# A minibinder for an SCP2 domain-containing protein

Our target was an SCP2 domain-containing protein.

Target sequence: MTEATEQFFASLPARAPEILRTPIGGALRIELSDGHRTEHWLVRMGPGTAEVSQDPEPADAVWYCSVDLFDRLVTGRAQALAALFRNESTYTGNVVLLLAFRRFFPPPPGTRDPRDVAREHVRQKR

Starting binder: SVVKEMFELGKDPANDKKLAALVYKVLEKLSKKEQQRKINEIVESLAQLVAENGKSDEALSAAMKIMDMAVATFELWN

Co-folded model of the target and the binder:
Amino acid sequence: MTEATEQFFASLPARAPEILRTPIGGALRIELSDGHRTEHWLVRMGPGTAEVSQDPEPADAVWYCSVDLFDRLVTGRAQALAALFRNESTYTGNVVLLLAFRRFFPPPPGTRDPRDVAREHVRQKR
Amino acid sequence: SVVKEMFELGKDPANDKKLAALVYKVLEKLSKKEQQRKINEIVESLAQLVAENGKSDEALSAAMKIMDMAVATFELWN
């Protein structure tokens, strides 16, 4: 487990009010492997809340990732969805939780947030 | 297929408004649980389309954009 990864998980409860601003909630388990052992992190998300533990608990979704990939994600050197579509990680269960969780990672530099485009469309239809 | 149409629209930023409208249309009038299931189905379809397109940067970018729009639509609606 890298220091950046541990600091990332420790940061989630304080950052959740800014990052998790919608009614998406549930338990995401993240399994980080270095090829020899696997660390388990559970993140229980709700509106403005993220609770982190390493206890074995049921989850609504599981994301399997290498320690090295996760280090790249937390340091902005990779993107979670790109890694998923390249088969660099795997996922089971409610994918909406992974999509919400990925917002904790640094965004790619210089790109427009596609959510702004979707929000503009929804606002016009309301 | 609707996901194939989303994918083709996603390749060109000029179509982003049309893409957002299509994503919205697919998710509207569905319950929260149905929207979650539909989004899972879209992910699986996009994974196949990306693979069929050699996992090019264009294909990956289109797929990621669609998923960002889908979750944003889900969040704003629910």

All structures and binding effects here were computed, and only experiments could confirm them.

## Around the target's Arg103, Val96 and Phe85

We began with binder glutamate 75 to arginine. The glutamate had touched the target's Thr22 and Ile24 and formed a salt bridge with Arg103. The mutant was a poorer predicted binder. Arginine kept the Thr22 contact but lost the bridge and sat near target Arg119, probably trading attraction for repulsion.

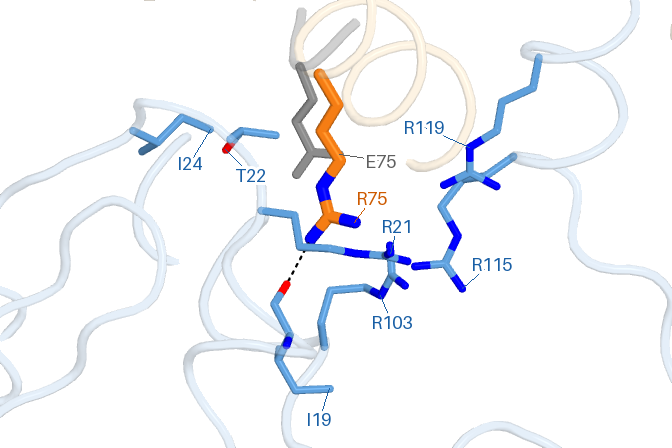
Glutamate 75 to arginine near target Arg103 and Arg119, with the old side chain gray, the new orange and target residues blue. These views use one predicted model apiece and draw its polar contacts as dashes; some don't hold up in repeat predictions, and the text doesn't count them.

Next came glutamine 36 to asparagine, where the binder rested against the target's Val96. This gave a poorer predicted binder. The shorter amide still reached Val96, so the contacts left the decline unexplained.

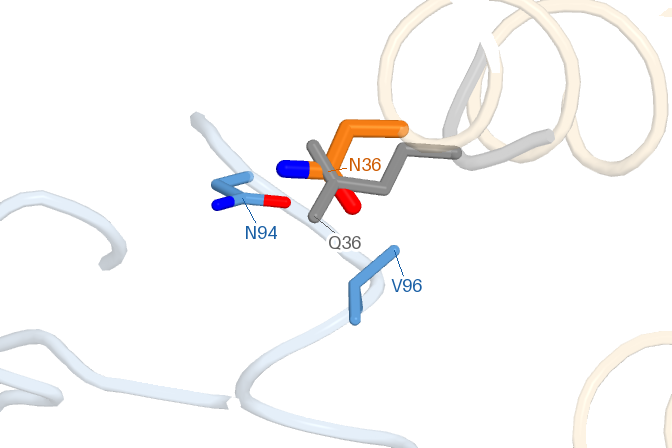
Glutamine 36 to asparagine, beside target Asn94 and Val96.

We then paired glutamine 36 to methionine with alanine 63 to glycine, at binder positions touching target Val96 and Phe85, respectively. The result was a far poorer predicted binder. Both contacts faded, and glycine may also have loosened its helix, though neither change could be singled out.

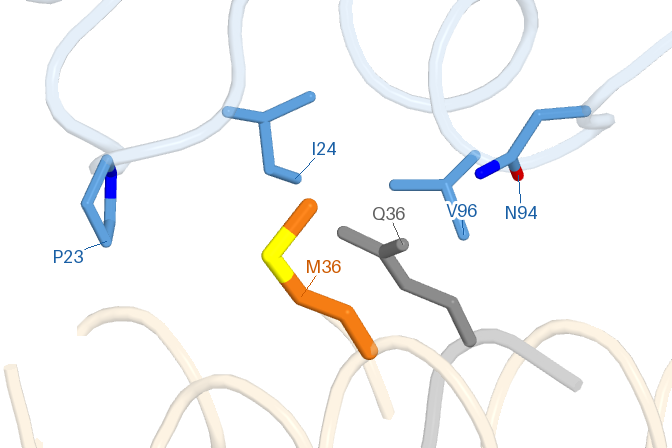
Glutamine 36 to methionine, near target Ile24, Asn94 and Val96.

Binder asparagine 40 to leucine replaced an amide that hydrogen-bonded to the target backbone at Gly93 and Val95. This mutant was a far poorer predicted binder. It could not be placed reliably on the target, plausibly because leucine's side chain cannot make those bonds.

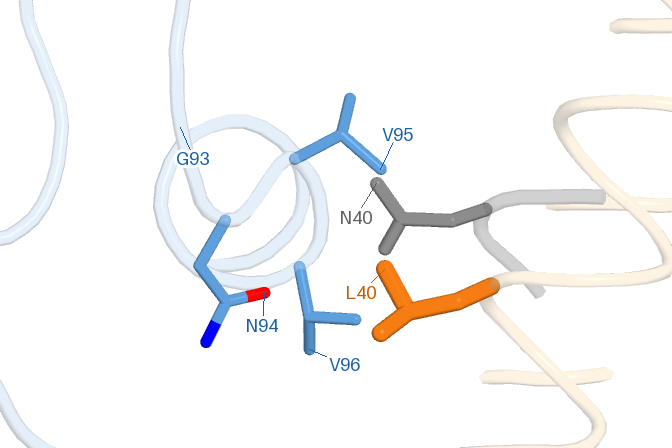
Asparagine 40 to leucine, beside target Gly93 and Val95.

What about binder alanine 63 to tryptophan, where a methyl group had met the target's Phe85? We got a far poorer predicted binder, with no dependable bound arrangement. The large ring probably had too little room.

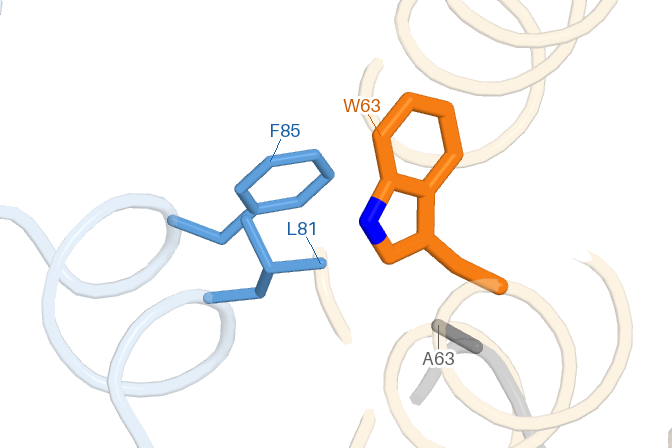
Alanine 63 to tryptophan, with target Leu81 and Phe85.

Leucine 46 to tyrosine came with lysine 55 to isoleucine. The binder's leucine had leaned on target Phe85, while its lysine only brushed Phe85, Arg86 and Asn87. Together they made a far poorer predicted binder. The modelled complex was too uncertain to tell us why.

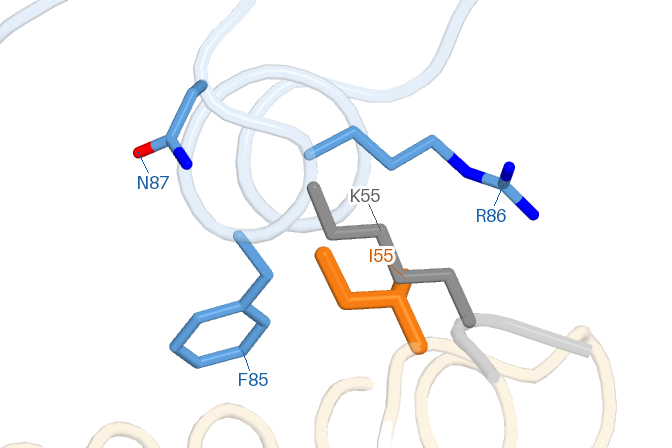
Lysine 55 to isoleucine, near target Phe85, Arg86 and Asn87.

## The binder's fourth helix and the target's arginines

Near the binder's C-terminus, we combined leucine 76 to glutamate with tryptophan 77 to leucine. Leu76 had touched target Arg119 and Val122, and Trp77 had touched target Arg126. This was a far better predicted binder and became the running best.

Glu76 kept the old contacts, added a salt bridge to target Arg123 and hydrogen-bonded through its backbone to Arg126, while Leu77 settled against target Val122. An acid plausibly suited this arginine-rich stretch, but neither change was tested alone.

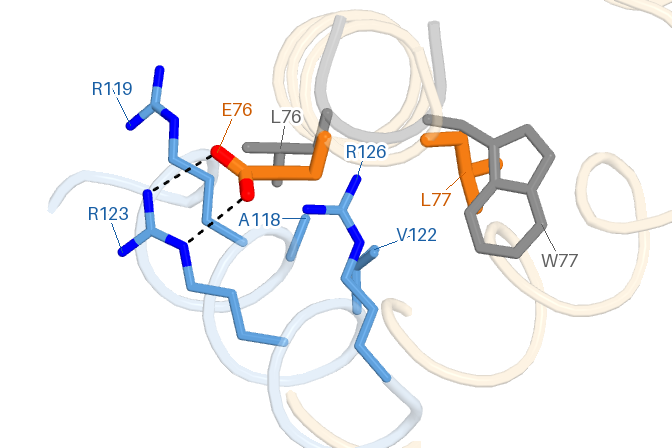
Leucine 76 to glutamate and tryptophan 77 to leucine, facing target Arg119, Val122, Arg123 and Arg126.

On that background came binder valine 71 to glutamate, at a contact with the target's Leu99. The mutant was a better predicted binder and took over as the running best, carrying all three changes forward. Glutamate still touched Leu99 and also paired with target Arg102 and Arg103. Its carbon stem apparently did the valine's job while its tip supplied a complementary charge.

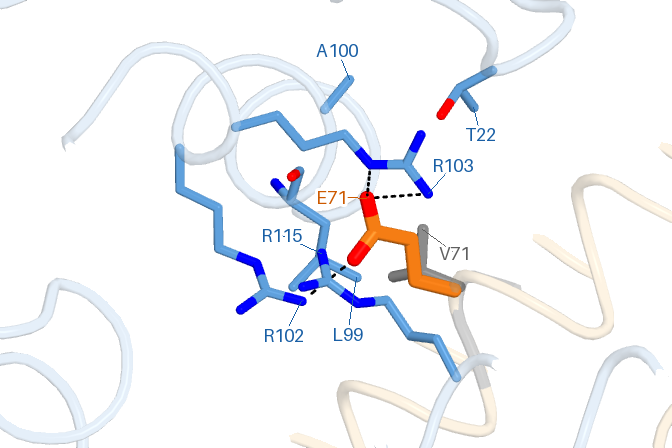
Valine 71 to glutamate, with target Leu99, Arg102 and Arg103.

## The Phe85 patch and the Pro23 loop

We next combined leucine 60 to phenylalanine with phenylalanine 74 to valine. Binder Leu60 had touched target Phe85 and Arg86, and binder Phe74 had spanned target Thr22, Pro23, Ile24 and Val96. The pair gave a far poorer predicted binder. Phe60 kept its neighbours, but Val74 only grazed Ile24, making lost packing the likelier cause, though an unproven one.

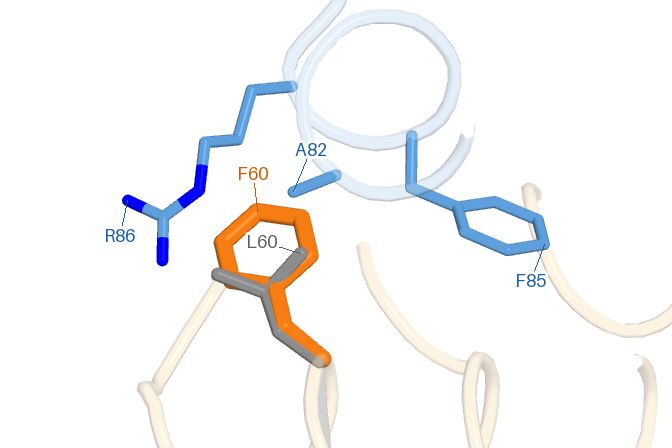
Leucine 60 to phenylalanine, near target Ala82, Phe85 and Arg86.

Binder alanine 47 to lysine altered another contact with target Phe85. The mutant was a comparable predicted binder, and we did not keep it. Lysine still lay against the ring, presumably through its carbon chain, and found no salt bridge.

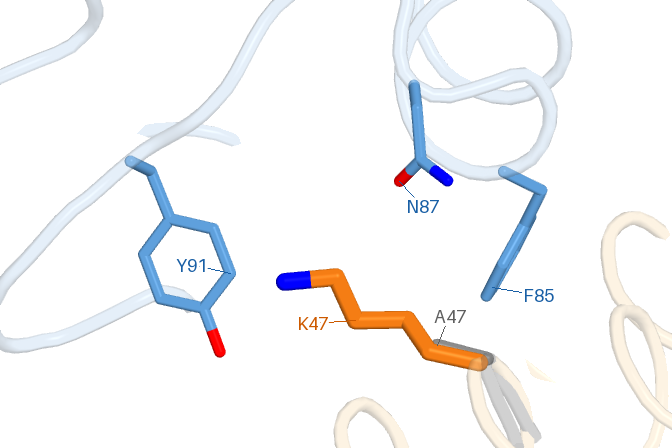
Alanine 47 to lysine, beside target Phe85, Asn87 and Tyr91.

Then came binder leucine 60 to valine, at the contact with target Phe85 and Arg86. Predicted binding was about the same, so the running best stood. Valine kept both contacts and added target Ala82, suggesting that a smaller hydrophobic residue sufficed.

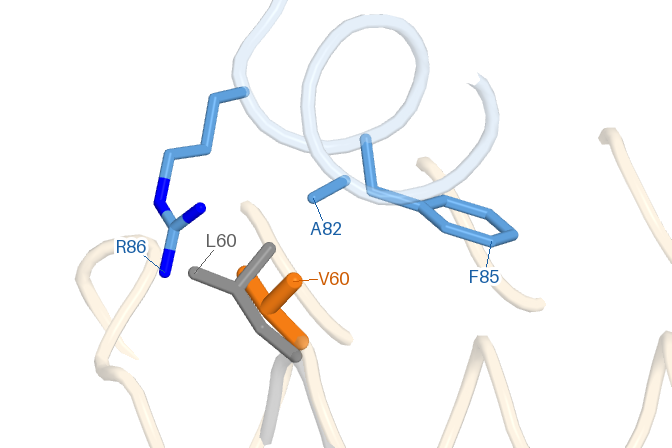
Leucine 60 to valine, with target Ala82, Phe85 and Arg86.

Glutamate 76 to aspartate was paired with asparagine 78 to aspartate. Binder Glu76 had engaged target Arg119, Val122, Arg123 and Arg126, while binder Asn78 touched target Pro23. This made a similar predicted binder and was set aside. Asp76 retained only the Arg123 salt bridge, and Asp78 had no lasting contact, so charge may have mattered more than reach at position 76.

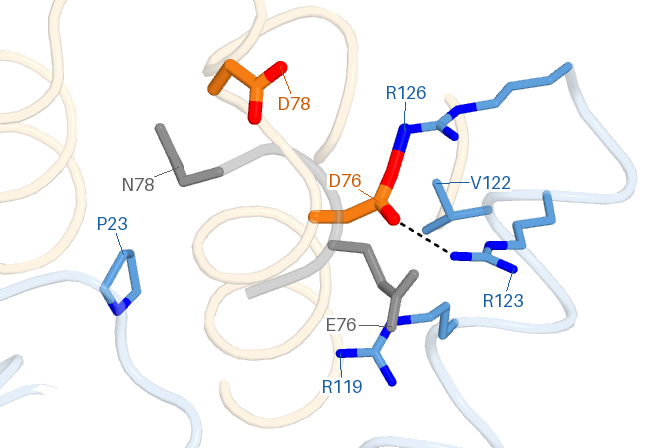
Glutamate 76 to aspartate and asparagine 78 to aspartate, with target Pro23, Arg119 and Arg123.

## Hydrophobic contacts along the binder's helices

We tried leucine 46 to methionine together with methionine 69 to asparagine. Binder Leu46 had met target Phe85, and binder Met69 had covered target Pro114, Val117 and Ala118. The outcome was a poorer predicted binder. Met46 held its contact, whereas Asn69 scarcely reached Ala118. A short polar residue probably suited that nonpolar patch badly, although both changes could have contributed.

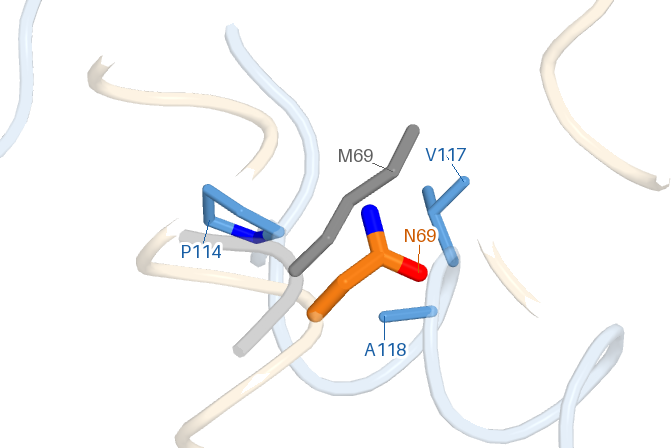
Methionine 69 to asparagine, facing target Pro114, Val117 and Ala118.

Binder phenylalanine 74 to isoleucine replaced the ring lying across target Thr22, Pro23, Ile24 and Val96. This single change produced a poorer predicted binder. Isoleucine reached only Val96, and binder Lys32 lost its hydrogen bond to the Pro23 backbone, as in the mutant carrying Val74. The ring's breadth seemed to matter here.

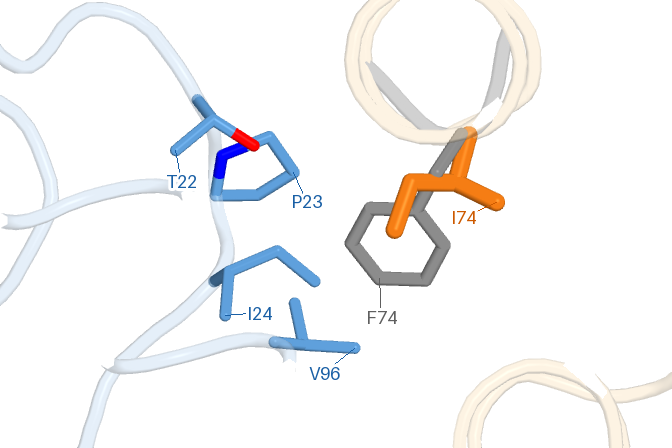
Phenylalanine 74 to isoleucine, with target Thr22, Pro23, Ile24 and Val96.

Methionine 67 to leucine came with asparagine 78 to threonine. Binder Met67 had touched target Leu81, Phe85 and Leu99, and binder Asn78 had touched target Pro23. We obtained a poorer predicted binder. Threonine kept its contact, but leucine missed Leu99, and several hydrogen bonds shifted elsewhere. Methionine's longer reach may have mattered, though the pairing left that open.

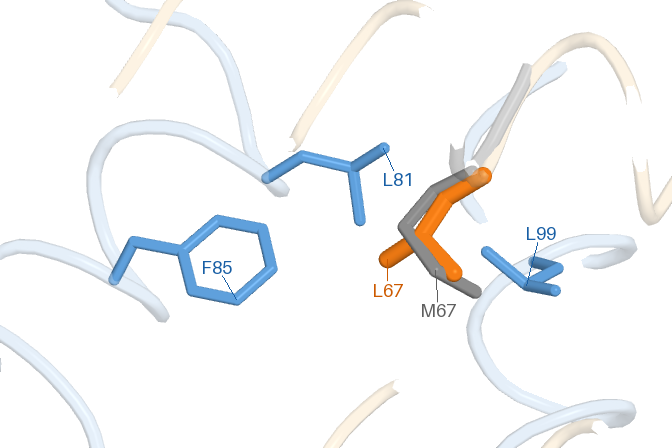
Methionine 67 to leucine, among target Leu81, Phe85 and Leu99.

## Near the target's Asn94, Arg86 and His121

Next we joined glutamine 36 to glutamate with leucine 60 to valine. Binder Gln36 had hydrogen-bonded to target Asn94 and touched Val96, while binder Leu60 met target Phe85 and Arg86. The mutant was an equivalent predicted binder and was not kept. Glutamate preserved both interactions and added target Ile24, and valine again added target Ala82. Given the earlier asparagine result, length may have counted for more than charge at position 36.

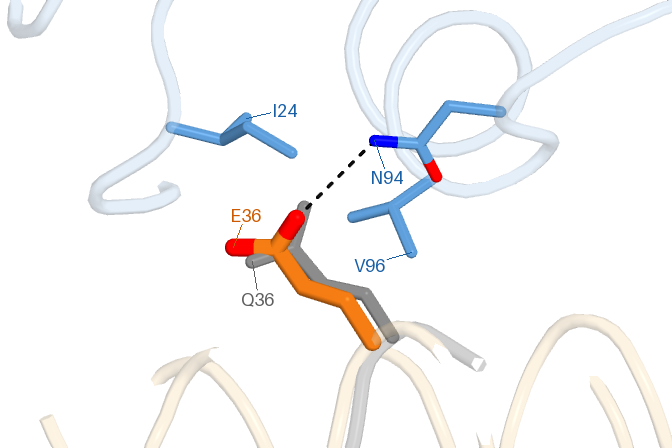
Glutamine 36 to glutamate, near target Ile24, Asn94 and Val96.

Binder aspartate 57 to proline changed a residue that only skimmed the target's Arg86. Predicted binding hardly moved, and the running best remained. Proline made no persistent contact and was probably tolerated because it sat near the start of a helix, where its ring is least disruptive.

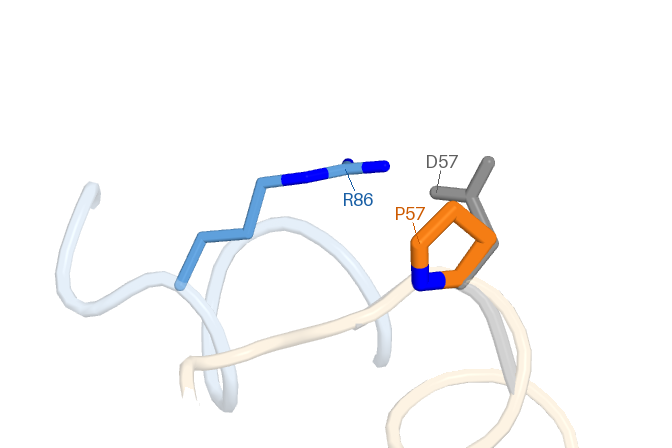
Aspartate 57 to proline, beside target Arg86.

Alanine 21 to phenylalanine was combined with leucine 46 to tyrosine. Binder Ala21 had lain at the edge of target His121, and binder Leu46 against target Phe85. This was a far poorer predicted binder. Both new rings touched those partners, but binder Val43 and Glu44 lost target Tyr91, and binder Ala47 lost Phe85. Both mutants carrying Tyr46 had fared badly, hinting at crowding, though it was never tested alone.

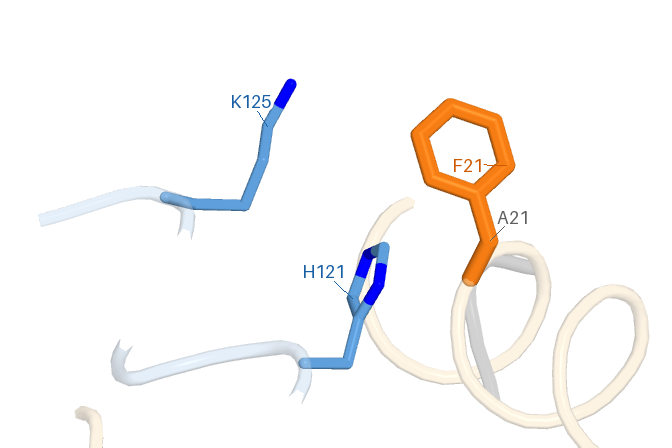
Alanine 21 to phenylalanine, with target His121 and Lys125.

We also paired alanine 20 to serine with tyrosine 24 to valine. Binder Ala20 had touched target Val117, and binder Tyr24 had rested on target His121, Val122 and Lys125. The mutant was neither a better nor a poorer predicted binder and was not kept. Serine met His121 while valine only grazed Val122, suggesting that the tyrosine's contacts were dispensable or offset elsewhere.

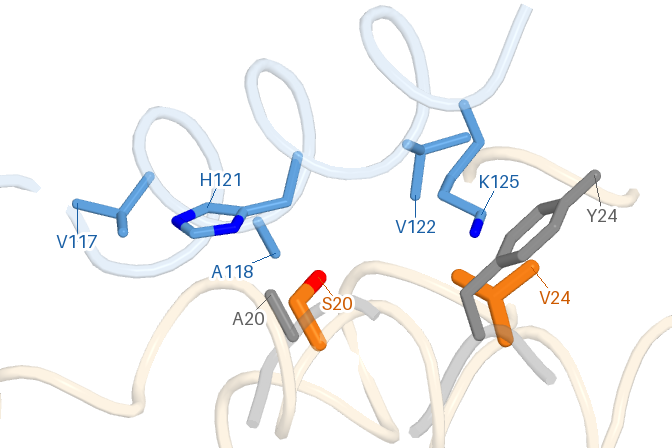
Alanine 20 to serine and tyrosine 24 to valine, facing target Val117, His121, Val122 and Lys125.

## The whole interface

The overall best combined valine 71 to glutamate, leucine 76 to glutamate and tryptophan 77 to leucine. It was a far better predicted binder than the start, with a confidently modelled interface.

Final binder: SVVKEMFELGKDPANDKKLAALVYKVLEKLSKKEQQRKINEIVESLAQLVAENGKSDEALSAAMKIMDMAEATFEELN

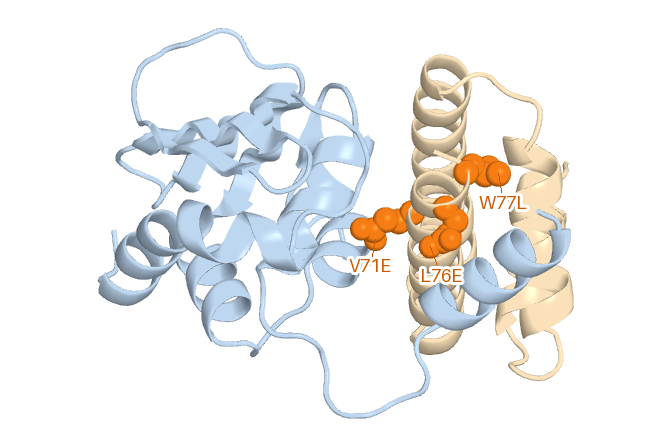
The final complex, with the target pale blue, the binder pale orange and the changed side chains as orange spheres.

So what did this target want? The predictions favored acids facing its arginines: binder Glu71 at target Arg102 and Arg103, Glu75 at target Arg103 and Arg119, and either acid at position 76, alongside Leu77, for target Arg123. They also favored the binder's Asn40 for hydrogen bonds to the target backbone, its broad Phe74 ring against the target's Pro23 loop and, less certainly, its long, flexible Met67 and Met69.

Around target Phe85, the predictions favored modest binder side chains: alanine at 63, leucine at 46, and leucine or valine at 60. Binder position 36 accepted glutamine or glutamate, and positions 20, 24, 47 and 57 tolerated the changes we tried. The predictions argued against arginine at 75, leucine at 40, asparagine at 36, a smaller residue at 74, and a bulky ring at 63 or, probably, at 46.